The target was pyrimidine/purine nucleoside phosphorylase from Aliivibrio fischeri.

Target sequence: MLTVNSYFEDKVKSIGFEQNSNAISVGVMLPGNYTFGTAAAEKMSVITGALTIKRSTDADWVTFSSGEDFSVEGNSSFEVKVEIETAYLCEYL

Starting minibinder: GYKEEIIRVLKKRIDRMDPRTRKNAEELIKELENSYKYEIELERDEKNQKVFKIFVAGKEFLVIIQYPEDGEEGEVDSVEVVNVNAGDQSP

Predicted starting complex, target first:
Amino acid sequence: MLTVNSYFEDKVKSIGFEQNSNAISVGVMLPGNYTFGTAAAEKMSVITGALTIKRSTDADWVTFSSGEDFSVEGNSSFEVKVEIETAYLCEYL
Amino acid sequence: GYKEEIIRVLKKRIDRMDPRTRKNAEELIKELENSYKYEIELERDEKNQKVFKIFVAGKEFLVIIQYPEDGEEGEVDSVEVVNVNAGDQSP
Repeated sequence: MLTVNSYFEDKVKSIGFEQNSNAISVGVMLPGNYTFGTAAAEKMSVITGALTIKRSTDADWVTFSSGEDFSVEGNSSFEVKVEIETAYLCEYL
Repeated sequence: GYKEEIIRVLKKRIDRMDPRTRKNAEELIKELENSYKYEIELERDEKNQKVFKIFVAGKEFLVIIQYPEDGEEGEVDSVEVVNVNAGDQSP
């Protein structure tokens, strides 16, 4: 079953699904500054565009571009700066 | 104070929210209006974003307010409301 998710008044939207019992979402973030909380740990992959992020354990902001990925701990949060429309894949671990 | 600011912003934006965010906002408004025991911390206060952490009725909420770069003072671009204890996954 597909789930449509929306965040920040439709500035971030995704489609959630399961693949081999793994929870996954594919989405787009419009330009903006966001904060997301995590329940499960996450692996995020940038499909097109870039995400500049700061996790609770990061000393400084780090930018990930198309083809790159990063991980976020469960029960945590991370900040995101988006300068251009960016598509991503999120795997909930 | 922060309580009045949060409630004002939520009520102004609630009709624009997706169903999940609206439910969280309605619950938060109800608890803040009916409880005399709550804590509100301004976790982030930047030109384009404020983040409030709210503890009320044994629940933890985050309210994330986005402001436009070139907007008028107090103009809100979007709002997200997180019920931390609900275990919602995001993004």

None of these binders was made or assayed; their structures and binding effects are all predictions.

## Variant 1: D88->V

The binder's D88 sat in a loop, just brushing target G37 and A39. Replacing it with valine was predicted to be harmful, so the starting design remained the incumbent. The model could not place the variant reliably. Aspartate may suit the loop's shape or water exposure better than a branched hydrophobic residue does.

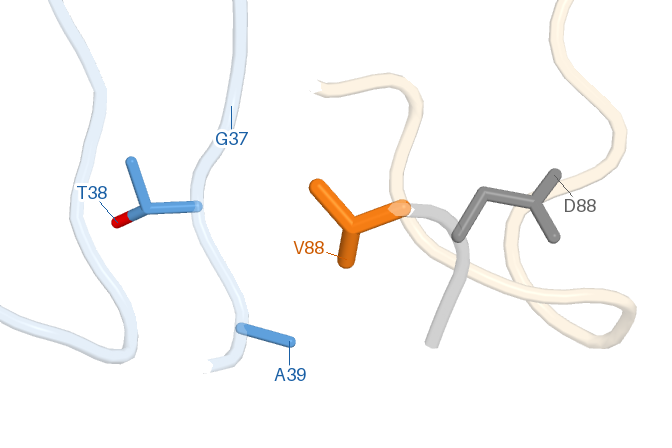
D88->V beside target G37, T38 and A39, with the old side chain in gray, the new one in orange and target residues in blue. In every panel, a dashed line is a polar contact in that particular model; a bond that most other predictions lack is treated as absent in the text.

## Variant 2: Q66->N

On binder strand 3, Q66 lay against target F8 and hydrogen-bonded to the backbone of target N33. Asparagine made the design more likely to bind, by the model, and this became the incumbent. N66 kept the hydrogen bond but left F8, while binder Q89 lost its backbone bond to target Y7. Those losses do not explain the gain, though a shorter amide may cost less to hold in place.

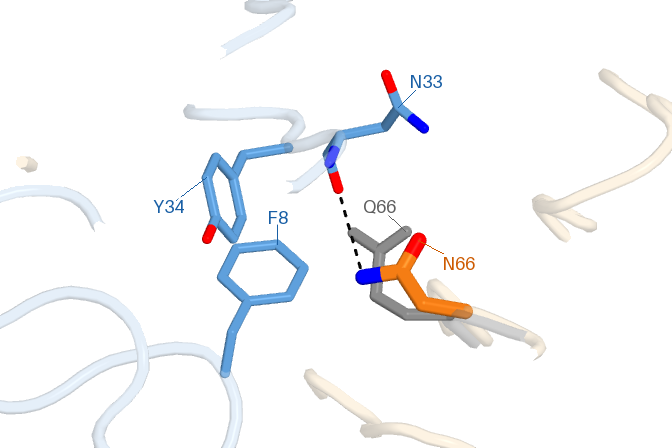
Q66->N with target F8, N33 and Y34.

## Variant 3: Q49->I

Binder Q49, on strand 2, also hydrogen-bonded to the target's N33 backbone. This replacement was predicted to destabilize the complex and was dropped. Isoleucine rested against N33, but its side chain cannot form hydrogen bonds. That loss probably mattered more than the return of the bond between binder Q89 and target Y7.

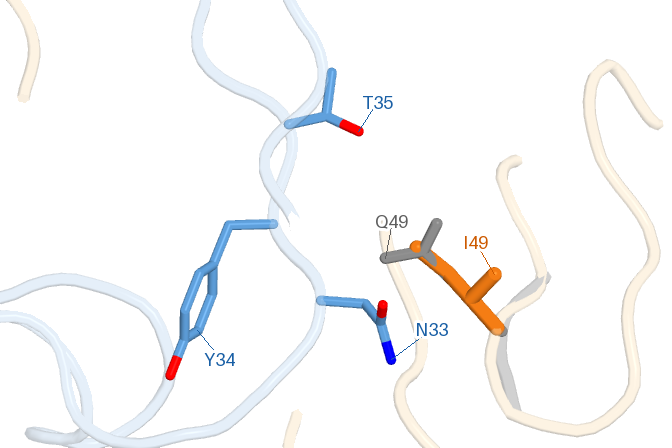
Q49->I near target N33, Y34 and T35.

## Variant 4: M17->F/D18->G

In the loop after binder helix 1, M17 had no consistent target contact and D18 touched target S6. The pair was predicted to be helpful, and both replacements were carried forward. F17 settled against target E9, G18 only grazed S6, and binder R20 lost its bond to the S6 backbone and its packing with target Y7. The ring may usefully cover the aliphatic part of E9, although this variant alone could not separate the two effects.

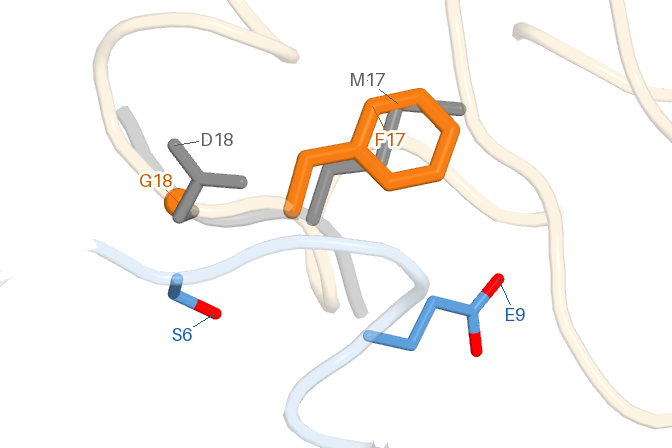
M17->F/D18->G with target S6 and E9.

## Variant 5: I64->Q/V79->L

I64 on binder strand 3 packed against target F8 and T35, while V79 on strand 4 bonded through its backbone to target E9. By the model, the variant was far less likely to bind, and the incumbent stayed.

L79 kept the backbone bond. Q64 touched target F8 and Y34 and added hydrogen bonds to T35 and the backbones of N33 and T35. These may not have repaid the cost of stripping water from an amide beside F8, or leucine may have supported the strand less well than valine.

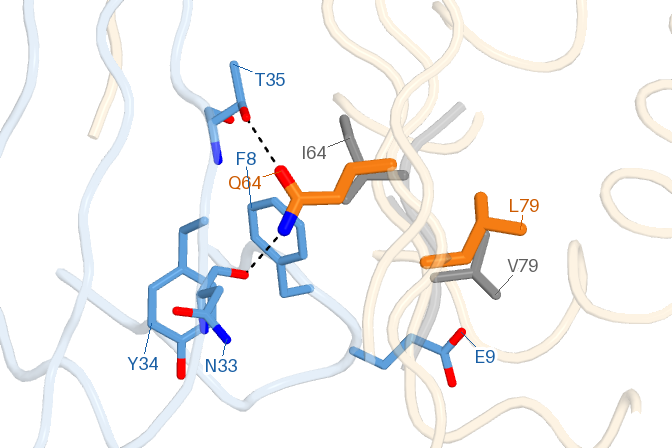
I64->Q/V79->L among target F8, E9, N33, Y34 and T35.

## Variant 6: V84->F

V84, in a binder loop, made no lasting contact with the target. Phenylalanine was predicted to stabilize the complex and joined the incumbent. The larger side chain reached target S77, plausibly adding buried surface across a gap that valine could not span.

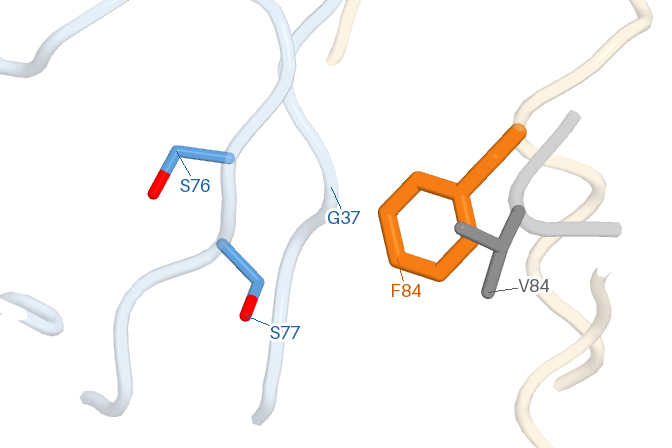
V84->F near target G37, S76 and S77.

## Variant 7: V79->R

Here binder V79, with its backbone bond to target E9, was replaced alone. Arginine was predicted to be very harmful and was not kept. No dependable bound arrangement emerged. Although the contact used the backbone, a beta-branched valine may be what holds the strand in position, which would also fit the result with leucine in variant 5.

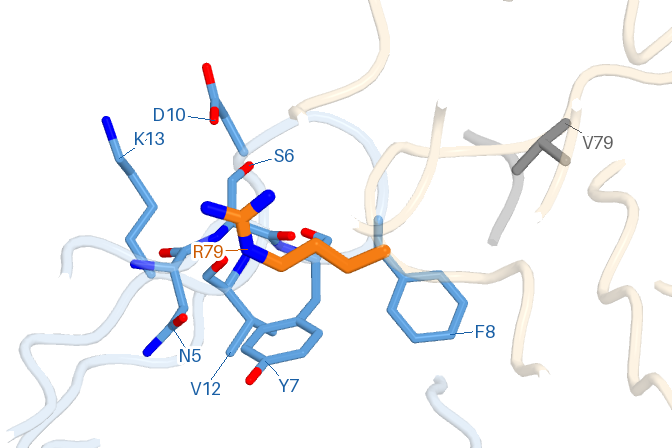
V79->R laid onto the earlier design's pose, with target residues including S6, Y7, F8 and D10.

## Variant 8: L62->P/E80->D

Binder L62, on strand 3, lightly touched target T35, and E80, on strand 4, lay against target F8 and hydrogen-bonded to its backbone. Together the replacements were predicted to destabilize the complex severely, leaving the incumbent unchanged. The variant's placement was uncertain. Proline removes a backbone NH and tends to break strands, while aspartate may fall short of F8; either could be responsible.

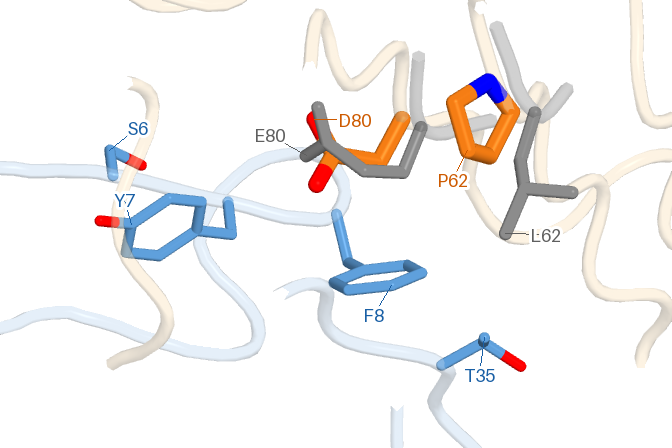
L62->P/E80->D with target S6, Y7, F8 and T35.

## Variant 9: G18->D

This replacement restored the original aspartate at binder position 18, where glycine skimmed target S6. It was predicted to be harmless but no better, so G18 stayed. D18 touched S6 again, and binder R20 traded hydrogen bonds with target N5 and Y7 for one to the S6 backbone. Binder Q49 and S90 also gained contacts with target N33 and F36, respectively. Since either residue served at position 18, F17 probably supplied the gain in variant 4.

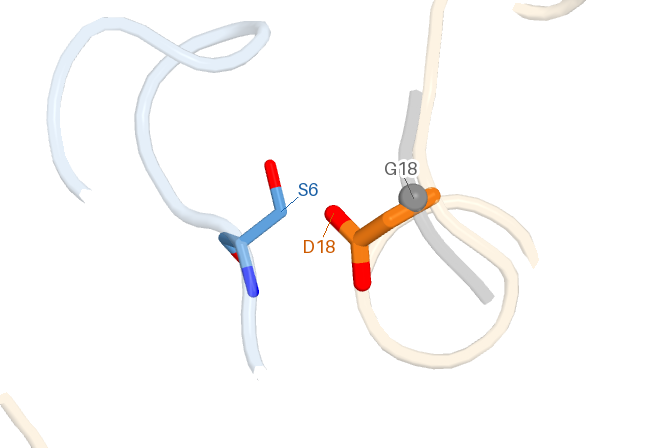
G18->D beside target S6.

## Variant 10: R13->A/F84->Q

R13 on binder helix 1 formed a salt bridge with target E9, and binder F84 leaned on target S77. The double replacement left the design much less likely to bind, by the model, and was discarded. It had no trustworthy docking position. Removing a charge pair and an aromatic contact could both have hurt, but their shares could not be separated.

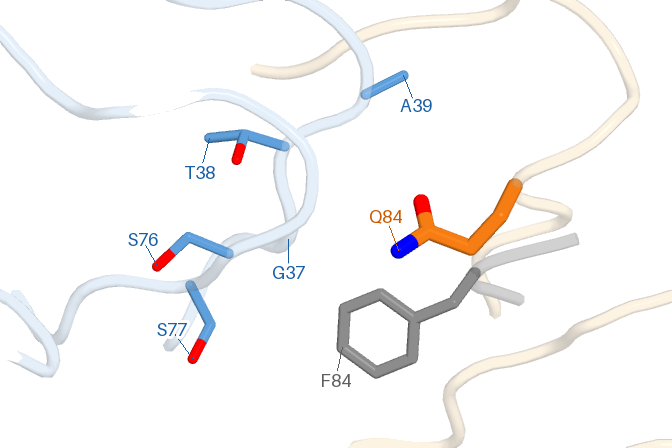
F84->Q with target G37, T38, A39, S76 and S77.

## Variant 11: N48->I

The binder's loop residue N48 made only glancing contact with target N33. Isoleucine was predicted to be helpful, giving a new incumbent. I48 touched N33 just as lightly, while elsewhere binder S90 gained packing against target F36. The local contacts offered no clear explanation.

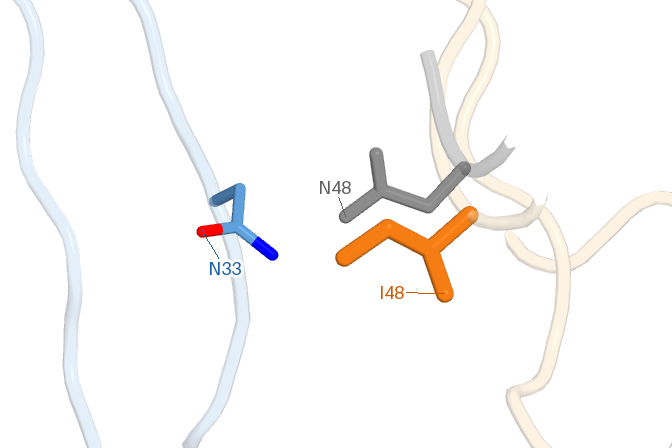
N48->I next to target N33.

## Variant 12: R13->N

Binder R13, the salt-bridge partner of target E9, was now replaced on its own. A large destabilization of the complex was predicted, and arginine was retained.

N13 had no steady hold on the target. Binder F17, N66 and S78 also lost their respective contacts with target E9, N33 and K11. Binder R16 formed its own salt bridge to E9, and R44 and Q49 gained contacts with target E79 and T35, without making up the difference. The reach and charge of R13 seem to anchor this region.

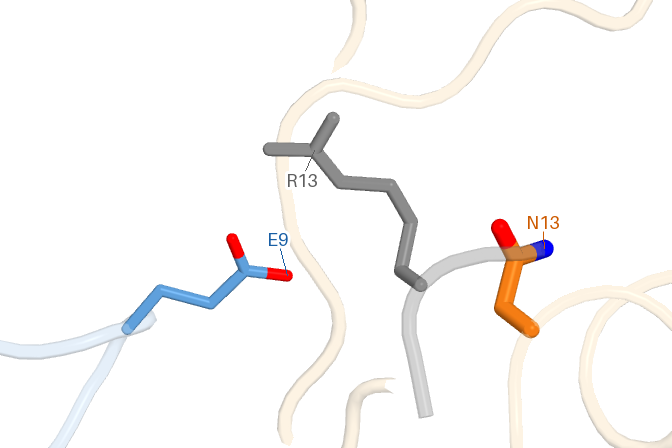
R13->N with target E9.

## Variant 13: R20->L

On binder helix 2, R20 both hydrogen-bonded to target Y7 and lay against it. By the model, leucine made binding far less likely, so the incumbent stood. The model settled on no reliable complex. Leucine is shorter and has no side-chain donor, which suggests that hydrophobic contact alone was not enough here.

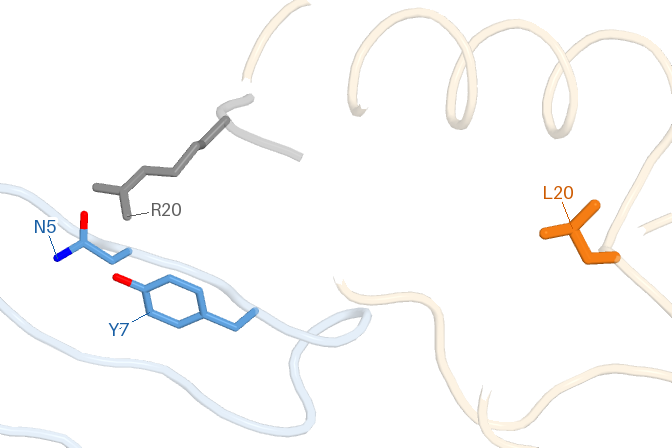
R20->L superimposed on the earlier design's pose, near target N5 and Y7.

## Variant 14: E80->M/Q89->Y

Binder E80 held target F8 through packing and a bond to its backbone, while loop residue Q89 touched target Y92. The combination was predicted to be harmful and was set aside.

M80 contacted target Y7 and F8 without the hydrogen bond. Y89 made a backbone bond to Y7 and touched target A23, A40 and Y92, while binder S90 left target F36. The missing bond to F8 may have outweighed the extra packing, though the tyrosine could also have contributed.

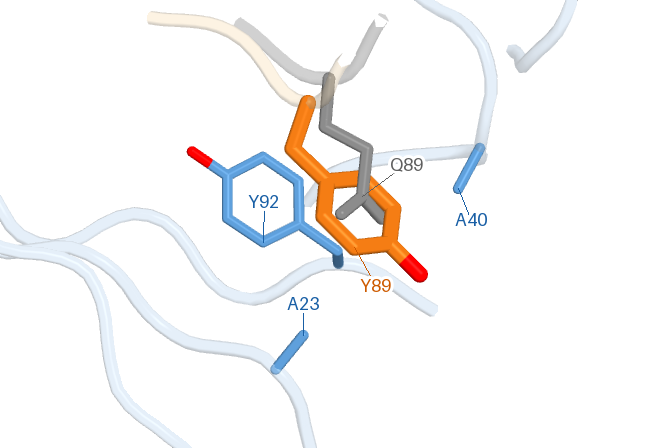
Q89->Y among target A23, A40 and Y92.

## Variant 15: G18->P

In the incumbent, loop residue G18 had no persistent target contact. Proline was predicted to destabilize the complex strongly and was not adopted. P18 touched target S6 and E9, while binder S90 lost target F36. Because glycine and aspartate were both tolerated, proline's constrained backbone is a likelier cause than the mere presence of a side chain.

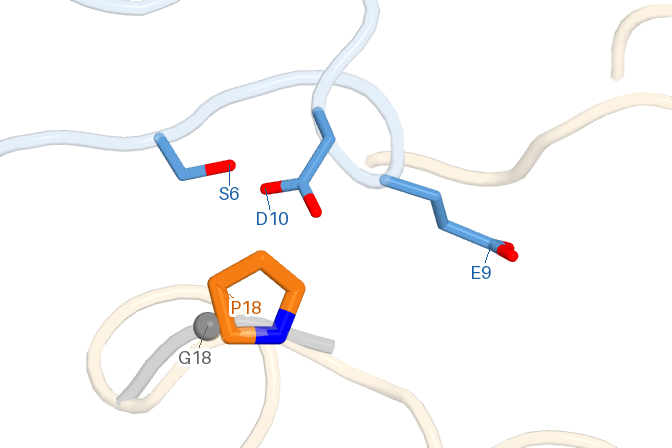
G18->P near target S6, E9 and D10.

## Variant 16: I48->S

Binder I48 sat at the fringe of target N33. With serine, the design was about as likely to bind, by the model, and I48 stayed. S48 made the same faint contact. A small polar residue did as well as isoleucine, so hydrophobicity probably did not explain the earlier gain over asparagine.

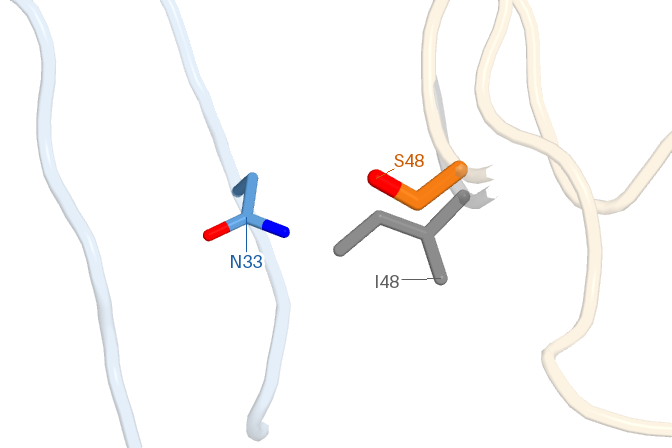
I48->S beside target N33.

## Variant 17: E80->Q

This replacement removed the charge of binder E80, which touched target F8 and bonded to its backbone, while preserving its size. It was predicted to be harmful, and glutamate remained. Q80 kept both contacts and added packing with target Y7, but binder S90 again lost target F36. A carboxylate may accept the backbone hydrogen bond more strongly than an amide does. A need for both charge and length would also fit the variants containing methionine and aspartate.

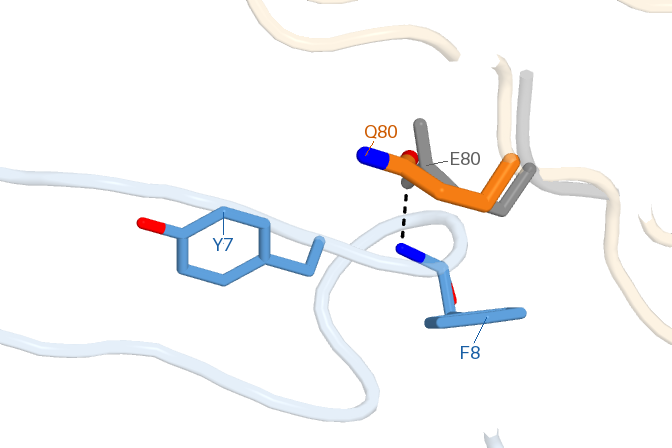
E80->Q with target Y7 and F8.

## The final design and what the predictions favor

Variant 11 was the best overall, carrying M17->F/D18->G/N48->I/Q66->N/V84->F. By the model, it was far more likely to bind than the start, and its interface was predicted with confidence.

Final sequence: GYKEEIIRVLKKRIDRFGPRTRKNAEELIKELENSYKYEIELERDEKIQKVFKIFVAGKEFLVIINYPEDGEEGEVDSVEVVNFNAGDQSP

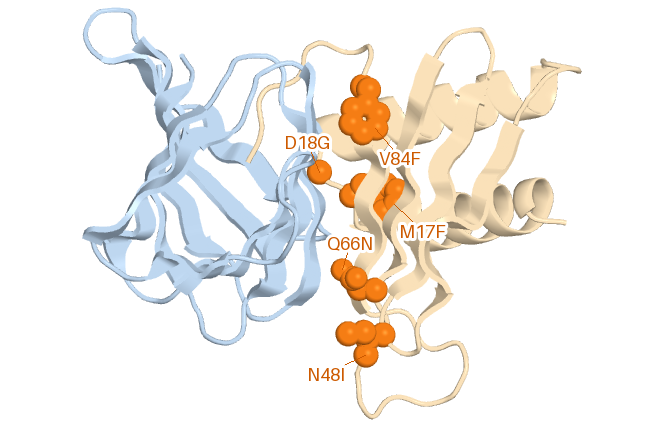
The final complex, with the target in pale blue, the binder in pale orange and side chains that differ from the start as orange spheres.

The predictions favor a binder that grips the target's Y7, F8 and E9. On the binder, that means arginine at 13 and phenylalanine at 17 for E9, arginine at 20 for Y7, and glutamate at 80 for the F8 backbone. Valine is favored at 79, and probably a hydrophobic residue at 64. The target's N33 backbone is well served by binder amides Q49 and N66, and target S77 by an aromatic ring at binder position 84.

Other contacts were present but never probed directly. Binder R44 and D77 formed salt bridges with target E79 and K11, respectively, and binder P91 nestled among target M29, F36, M44, F78 and Y88.

There is latitude for glycine or aspartate at binder position 18 and isoleucine or serine at 48. The predictions argue against proline at 18 and possibly 62, arginine at 79, valine at 88, and trading the charged anchors for neutral side chains, even when the replacement touches more of the target.